Side-chain swaps in a minibinder against a Cetobacterium DUF4402 protein

The target is a DUF4402 domain-containing protein from Cetobacterium.

Target sequence: MKKLLILLSLTTAMTAFGAPQGNSEESATMNINATVIKPLTITAKDMKFGTVIQGTSATATGQYTIDGEPGEKFEVTLSDLQSLKRTGSDDILDISFENFVIPHNLDGSGKASFNMVGTISPTNETLTGEYTGSITARVQYQ

Starting minibinder: SLEARRSYRNGVLSMMKILLRIMKKAGSEYYDELLALHNELDAMGDKATYDDSYQFNQRYGALLKAFKAEEAAKQ

Predicted complex (target, then binder):
């Protein structure tokens, strides 16, 4: 094929333009390194209060579970915490959250988790209906 | 990262704001203390470290516990 002959011609022309200095030689080594790790993922178990009667209180627990490279450090970013909103209106139902601790390291199995605990206390004046809210958590390796 | 530190601080502030509204409706004696705590953390802005917000979170937890005891005593 004509492509091989063209490559040989270029090689010959390069050698014809100059001989390198026979006693002088310089070199440098570039090291190339990479570390490949498992992707970081997060799942949530919903905080579900079920049916709560006006004038009573209820507590519920949600959970985030994180999976990734064993022993690696990560960060969690949470959305703003808000009270619950009644479906179809602007009415709110206040929810108090217990203090919680965010993990920063995956364990030896590549896992971490944390709970969030909320309490609602609808009054006899709280409008009946469905109340919802959400908390979004994002994770990234450090 | 700044984003992670900021989100944690905002989470703690949000919990405080919700509890302040609850305490105000209940007439809690702990309202002013929680408000001062909220305002202190809020004033720190982006200078608040993760550990700063964690310490305020613990103090919030103590005030929540005190409020629950106050409410229980009203039976």
């Amino acid at each position: 094929m004509k492509k091989l002959l063209i490559l040989l011609s270029l090689t010959t022309a390069m050698t014809a333009f100059g001989a390198p200095q026979g006693n002088s030689e310089e070199s440098a080594t570039m090291n190339i390194n990479a570390t490949v790790i498992k992707p970081l993922t997060i799942t949530a178990k919903d905080m579900k209060f079920g049916t709560v009667i006006q004038g009573t209180s209820a507590t519920a627990t949600g959970q985030y579970t994180i999976d990734g490279e064993p022993g690696e450090k990560f960060e969690v970013t949470l959305s703003d915490l808000q009270s619950l909103k009644r479906t179809g209106s602007d009415d709110i139902l206040d929810i108090s959250f217990e203090n919680f601790v965010i993990p920063h390291n995956l364990d030896g199995s590549g896992k971490a988790s944390f709970n969030m605990v909320g309490t609602i206390s609808p009054t006899n004046e709280t409008l009946t209906g469905e109340y919802t809210g959400s908390i979004t958590a994002r994770v990234q390796y450090q | 990262s700044l984003e992670a530190r900021r989100s944690y601080r905002n989470g703690v502030l949000s919990m405080m704001k919700i509890l302040l509204r609850i305490m105000k409706k209940a007439g809690s004696e702990y309202y002013d203390e929680l408000l001062a705590l909220h305002n202190e953390l809020d004033a720190m802005g982006d200078k608040a470290t993760y550990d700063d917000s964690y310490q305020f979170n613990q103090r919030y937890g103590a005030l929540l516990k005190a409020f629950k005891a106050e409410e229980a005593a009203k039976q």

All structures and outcomes here are computed rather than measured, so real binding may differ.

1. We begin with V12→I, in the binder's first helix, where the valine has no lasting contact with the target. The variant scores above the starting design, and we carry it forward. Isoleucine makes no lasting contact either, although binder I22 now rests against target S96. The extra carbon may adjust how the helix sits, but the contacts offer no direct explanation.

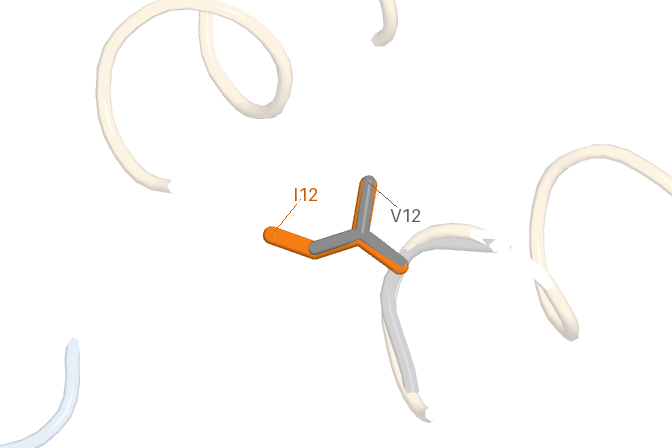
The V12→I swap, with the old side chain in gray and the new one in orange; target residues, blue in the close-ups, are too distant to appear here. These views use one predicted model apiece and draw its polar contacts as dashes; the description keeps to bonds found in a majority of the models.

2. Next door, G11→V replaces a glycine that only grazes target L81. Predicted affinity increases sharply, making this the best design so far. The valine nestles against target L78, L81 and F100, and binder Y8 gains a hydrogen bond to the backbone of F100. Glycine probably left a gap over this hydrophobic patch, which a small branched side chain can fill and shield from water.

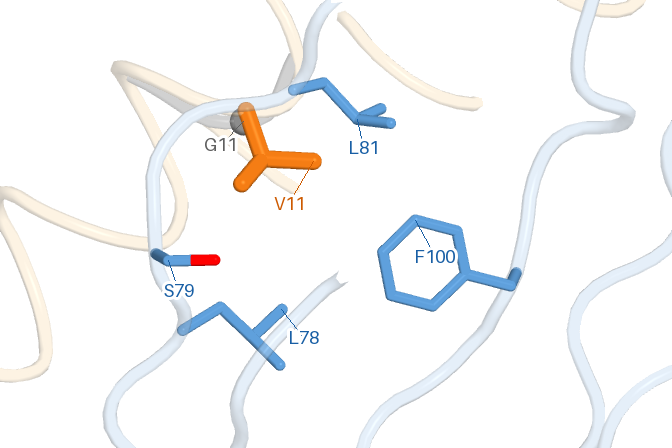
G11→V beside target L78, S79, L81 and F100.

3. Now take S7→A/I22→V/Y50→W. Binder S7 lies against target T77 and L78 and hydrogen-bonds to the L78 backbone, I22 touches target D94, and Y50, in the third helix, hydrogen-bonds to target H104 and the I102 backbone. This variant scores below the best design so far. Valine still reaches D94 and tryptophan lies against H104, but alanine hardly meets the target, and the serine and tyrosine hydrogen bonds are gone. Their loss is a plausible cause, though we cannot separate the swaps.

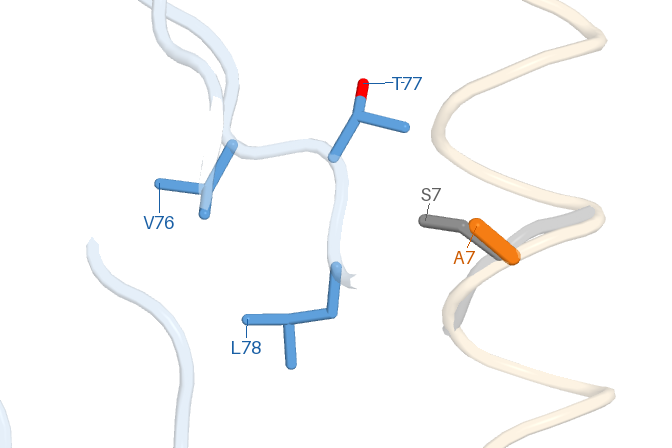
S7→A with target V76, T77 and L78.

4. In R21→Q/Y50→F/L64→V, the arginine being replaced forms a salt bridge with target D94 and a hydrogen bond with target S83. Binder Y50 bonds to target I102 and H104, while L64 leans on target E98. Predicted affinity decreases steeply. Glutamine only brushes D94, phenylalanine touches I102 and H104 without hydrogen bonds, and valine just reaches target F97. Removing both a charge and a hydroxyl may cost the binder polar anchors at separate parts of the site.

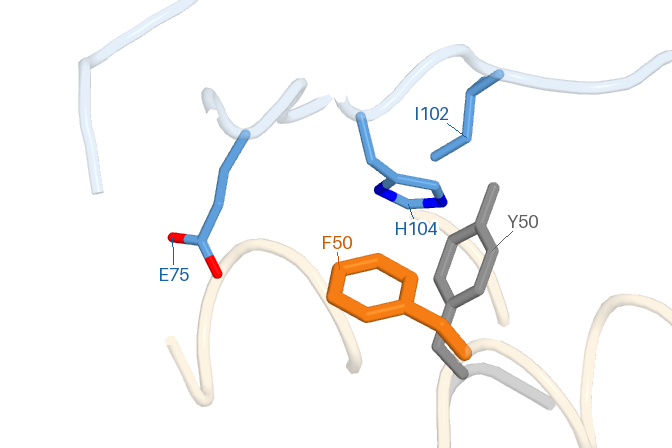
Y50→F with target E75, I102 and H104.

5. Q58→E/L64→N/A66→K falls entirely in the third helix. Binder Q58 hydrogen-bonds to target N99, L64 touches target E98, and A66 has no stable partner on the target. The result scores above the best design so far, and all three swaps stay. Glutamate keeps the bond to N99, asparagine only skims target F97 and E98, and lysine makes no lasting contact. Elsewhere some packing is lost, while binder S14, I18 and K68 pick up target D80, L81 and T119, respectively. A charged acceptor may suit the N99 amide better, but no single swap can take the credit.

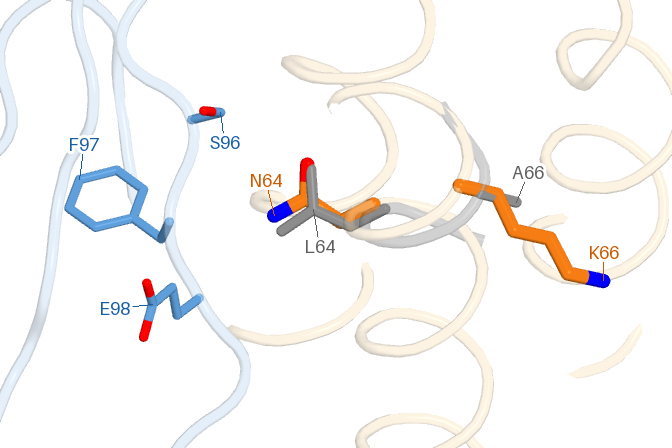
L64→N/A66→K, shown with target S96, F97 and E98.

6. M15→V changes a first-helix methionine that lies across target L81, F97 and F100. The variant scores far below the best design so far. Valine still meets L81 and F97 but falls short of F100. With the rest of the binder unchanged, methionine's long, flexible chain seems to cover this patch better, and valine is also less at home in a helix.

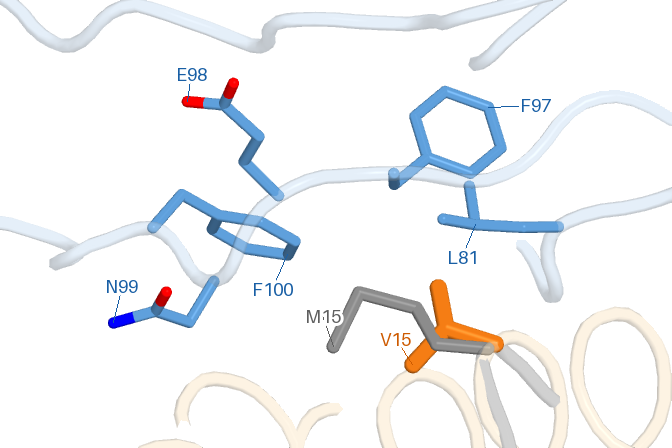
M15→V facing target L81 and the stretch from F97 to F100.

7. Consider Y8→L/I22→T/N64→P. Binder Y8 rests on target I102, I22 on target D94 and S96, and N64 lightly on target F97 and E98. We see a large decrease in predicted affinity. Leucine contacts target F100 instead of I102, threonine scarcely reaches D94, and proline has no steady partner. Binder K25 also loses its salt bridge to D94. Proline, which lacks the backbone NH that a helix relies on, is a natural suspect, although the looser hold on D94 could matter too.

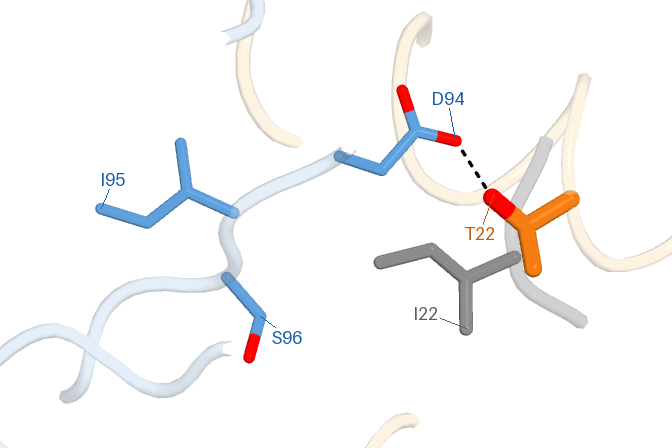
I22→T near target D94, I95 and S96.

8. With R21→N, we change only the arginine that pairs with target D94 and hydrogen-bonds to target S83. Predicted affinity decreases greatly. Asparagine makes no lasting contact, and binder S14 and I18 lose contacts around target L81. A short, neutral side chain probably lacks both the reach and the charge for this spot. That suggests R21→Q contributed to the decrease in variant 4.

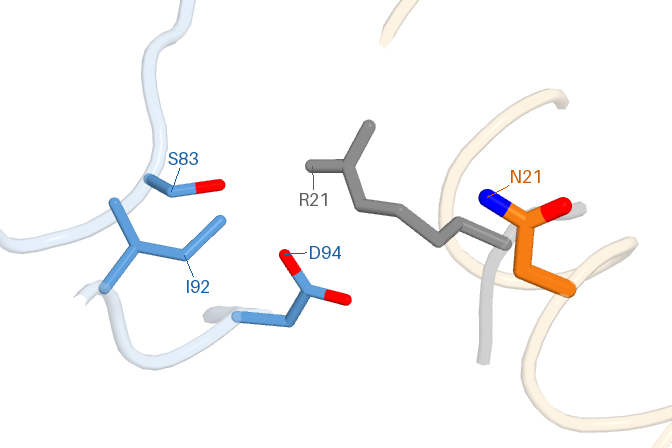
R21→N with target S83, I92 and D94.

9. The next variant is M15→E/R21→K/Y60→F. Binder M15 covers target L81, F97 and F100, and R21 holds target S83 and D94. Binder Y60 lies against target F97 and N99, hydrogen-bonding to the F97 backbone. The combination scores far below the best design so far. The binder can no longer be placed reliably on the target, so we have no new contacts to interpret. Putting a carboxylate against a hydrophobic patch is likely to be costly, but that is an inference from chemistry alone, and the other swaps may share the blame.

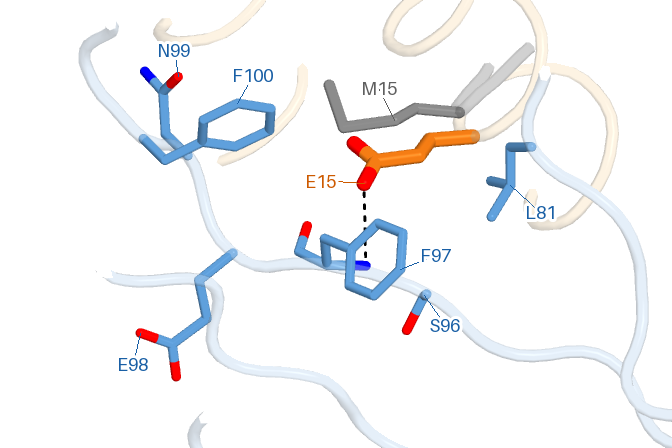
M15→E with target L81 and residues S96 through F100.

10. E58→V replaces the third-helix glutamate that hydrogen-bonds to target N99. Predicted affinity decreases by a wide margin. Valine's side chain cannot form that bond and finds no other steady contact, and binder Y60 also comes away from N99. Since both glutamine and glutamate make the bond, this position appears to favor a polar group long enough to reach the target's amide.

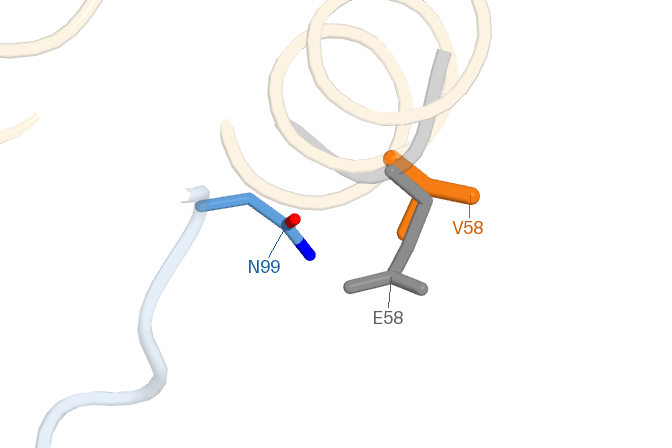
E58→V opposite target N99.

11. Now we try Y8→Q/I18→Q/Y60→F. Beforehand, binder Y8 touches target I102, I18 sits among target L81, Q82 and D94, and Y60 contacts target F97 and N99. This variant scores below the best design so far. Q8 has no stable contact, while Q18 keeps Q82 and adds a hydrogen bond to target S83. F60 retains N99 but loses both the packing and the backbone bond at F97. The new hydrogen bond apparently does not make up for what the swaps together remove.

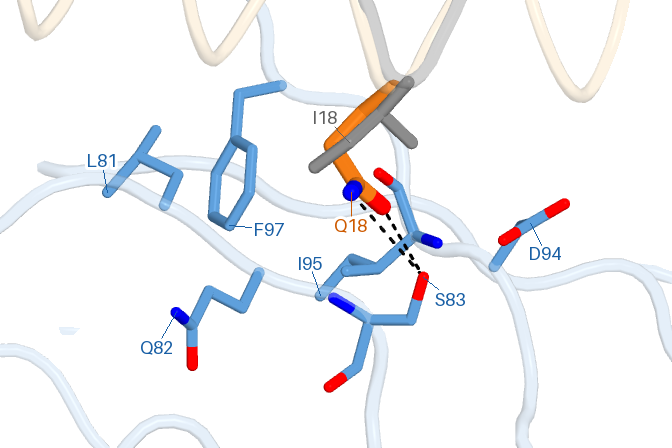
I18→Q among target L81, Q82, S83, D94, I95 and F97.

12. G61→L adds a side chain in the third helix, where glycine makes only glancing contact with target N99. The decrease in predicted affinity is large. Leucine does press against N99, but binder V11 loses target L81, and binder S14 loses its bond to that residue's backbone. The added bulk may nudge the binder out of position. Compare variant 2: there the new hydrophobic side chain meets leucines and a phenylalanine, whereas here it meets a polar residue already flanked by binder side chains.

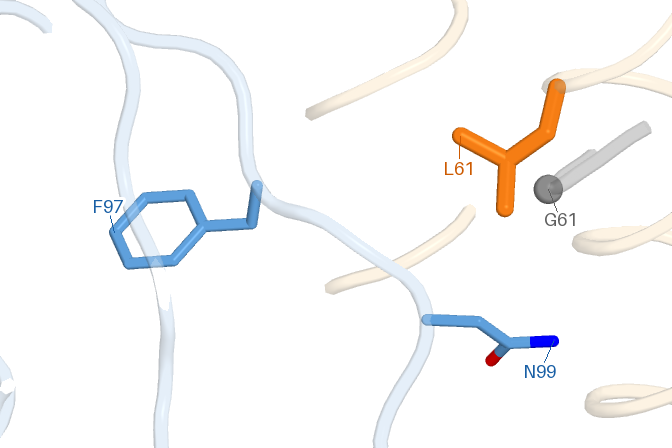
G61→L next to target F97 and N99.

13. Near the start of the first helix, A4→F enlarges an alanine that touches target E75. The variant scores about level with the best design so far, so alanine stays. Phenylalanine keeps E75 and also reaches target V76 and H104. Those extra contacts bring no clear benefit, perhaps because a ring gains little in these largely polar surroundings.

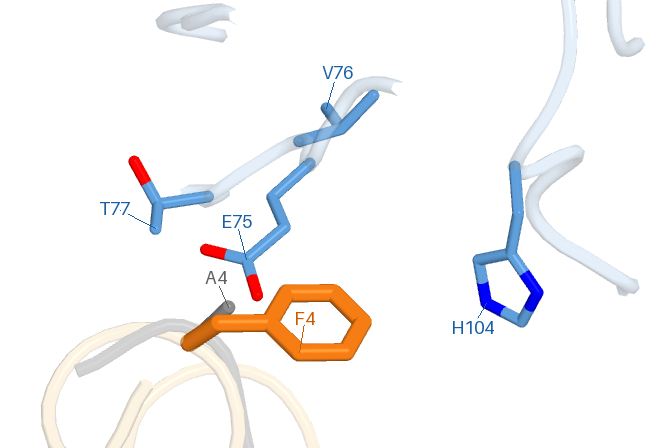
A4→F with target E75, V76, T77 and H104.

14. Y60→K exchanges the tyrosine that lies against target F97 and N99 and bonds to the F97 backbone. It scores far below the best design so far. Lysine merely brushes target S96 and F97, reproducing neither the packing nor the hydrogen bond. Tyrosine probably suits this loop because its rigid ring supplies a broad surface while holding a hydroxyl at the backbone, a reading that also fits variant 11.

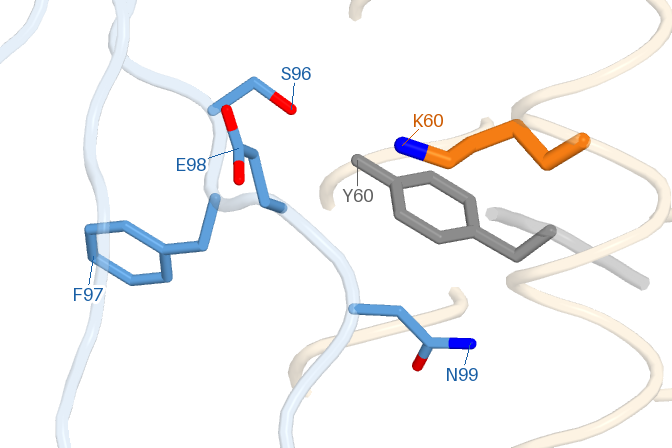
Y60→K alongside target S96, F97, E98 and N99.

15. M15→S/N57→F/K68→Y alters both contacting helices. Binder M15 spans target L81, F97 and F100, N57 touches target N99 and bonds to the F100 backbone, and K68 hydrogen-bonds to target T119. Predicted affinity is essentially unchanged, and the swaps are not kept. Serine hardly reaches the hydrophobic patch, but F57 lies against N99 and F100, and Y68 against target S96 and T119. Given the cost of shortening M15 in variant 6, the new rings may be compensating, with F57 covering F100 from the other helix. No variant tests that idea separately.

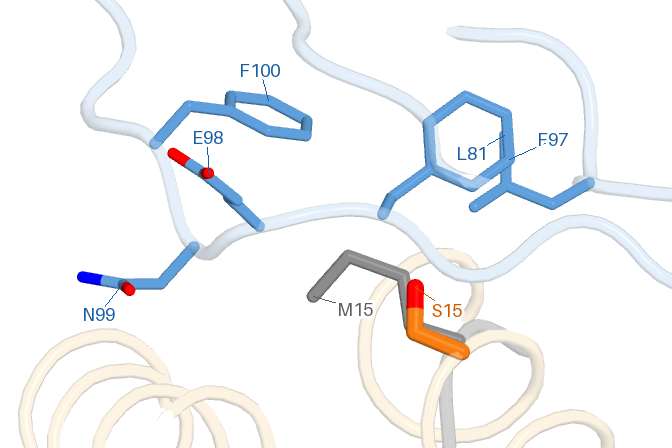
M15→S facing target L81, F97, E98, N99 and F100.

16. V11→I adds one carbon to the valine that sits on target L78, L81 and F100. The variant scores about the same as the best design so far, and we keep valine. Isoleucine holds the same partners and extends to target I135, while contacts elsewhere are both gained and lost. There seems to be room for a slightly larger side chain, with valine already providing most of the benefit.

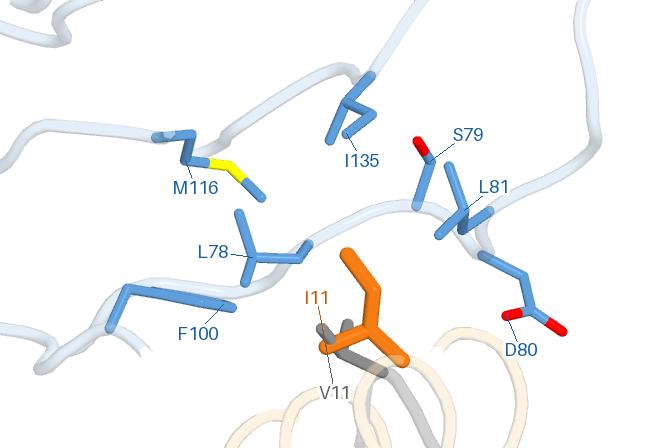
V11→I with target residues including L78, L81, F100 and I135.

17. V11→W puts a much larger side chain in place of that same valine on target L78, L81 and F100. Predicted affinity decreases. Tryptophan keeps those partners, adds target S79, D80, F97, M116 and I135, and hydrogen-bonds to the S79 backbone. However, binder S14 and M15 both stop packing against L81. The ring probably crowds its neighbors, so a residue can gain contacts while the interface as a whole fits less well.

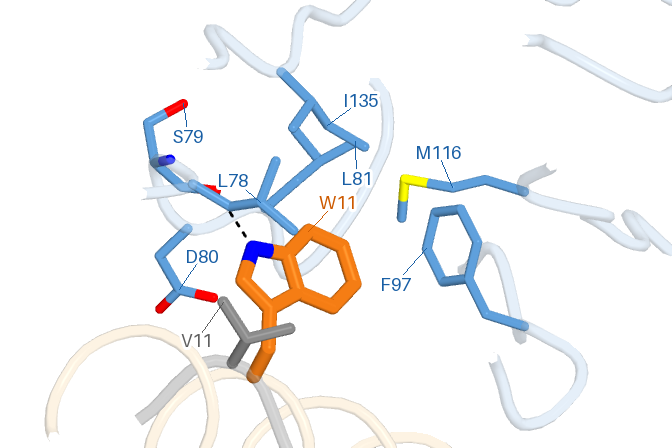
V11→W among target L78, S79, D80, L81, F97, M116 and I135.

The best design overall is variant 5, which carries G11→V/V12→I/Q58→E/L64→N/A66→K. It scores far above the starting design, and its interface is predicted with confidence.

Final sequence: SLEARRSYRNVILSMMKILLRIMKKAGSEYYDELLALHNELDAMGDKATYDDSYQFNERYGALNKKFKAEEAAKQ

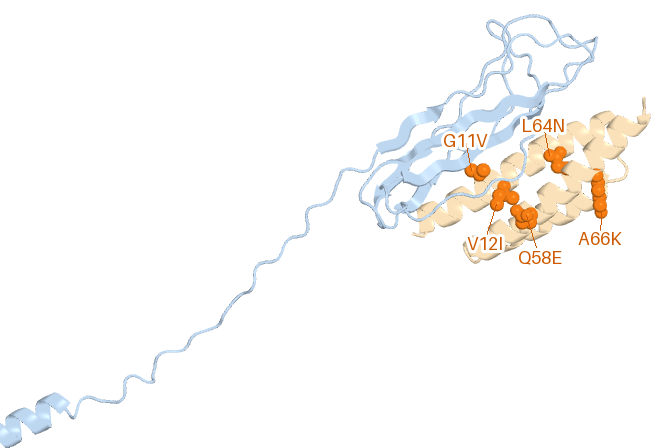
The whole final complex, with the target in pale blue, the binder in pale orange and the side chains that differ from the start as orange spheres.

So what does this target want? The predictions favor a binder whose first helix covers the hydrophobic patch of target L78, L81, F97 and F100. The clearest gain comes from a modest branched side chain at binder position 11, where valine and isoleucine do about equally well. Methionine is favored at position 15, although serine is tolerated when aromatic residues arrive at 57 and 68. Isoleucine at 12 helps for reasons the contacts leave open.

Around that patch, the predictions favor polar side chains with the right reach: binder R21 for target D94 and S83, a hydrogen-bonding residue such as glutamate at 58 for target N99, and Y60 for the backbone of target F97. The hydroxyl-bearing binder residues S7 and Y50 also look worth keeping, though they are changed only in combinations.

The swaps to avoid, on these predictions, are those that shorten the polar anchors or strip their bonding groups, along with valine at binder position 15, tryptophan at 11 and leucine at 61. A charge against the hydrophobic patch and a proline in the third helix are suspect as well, though neither is tested alone. Throughout, predicted affinity seems to depend more on how well a side chain fits its surroundings than on how much of the target it touches.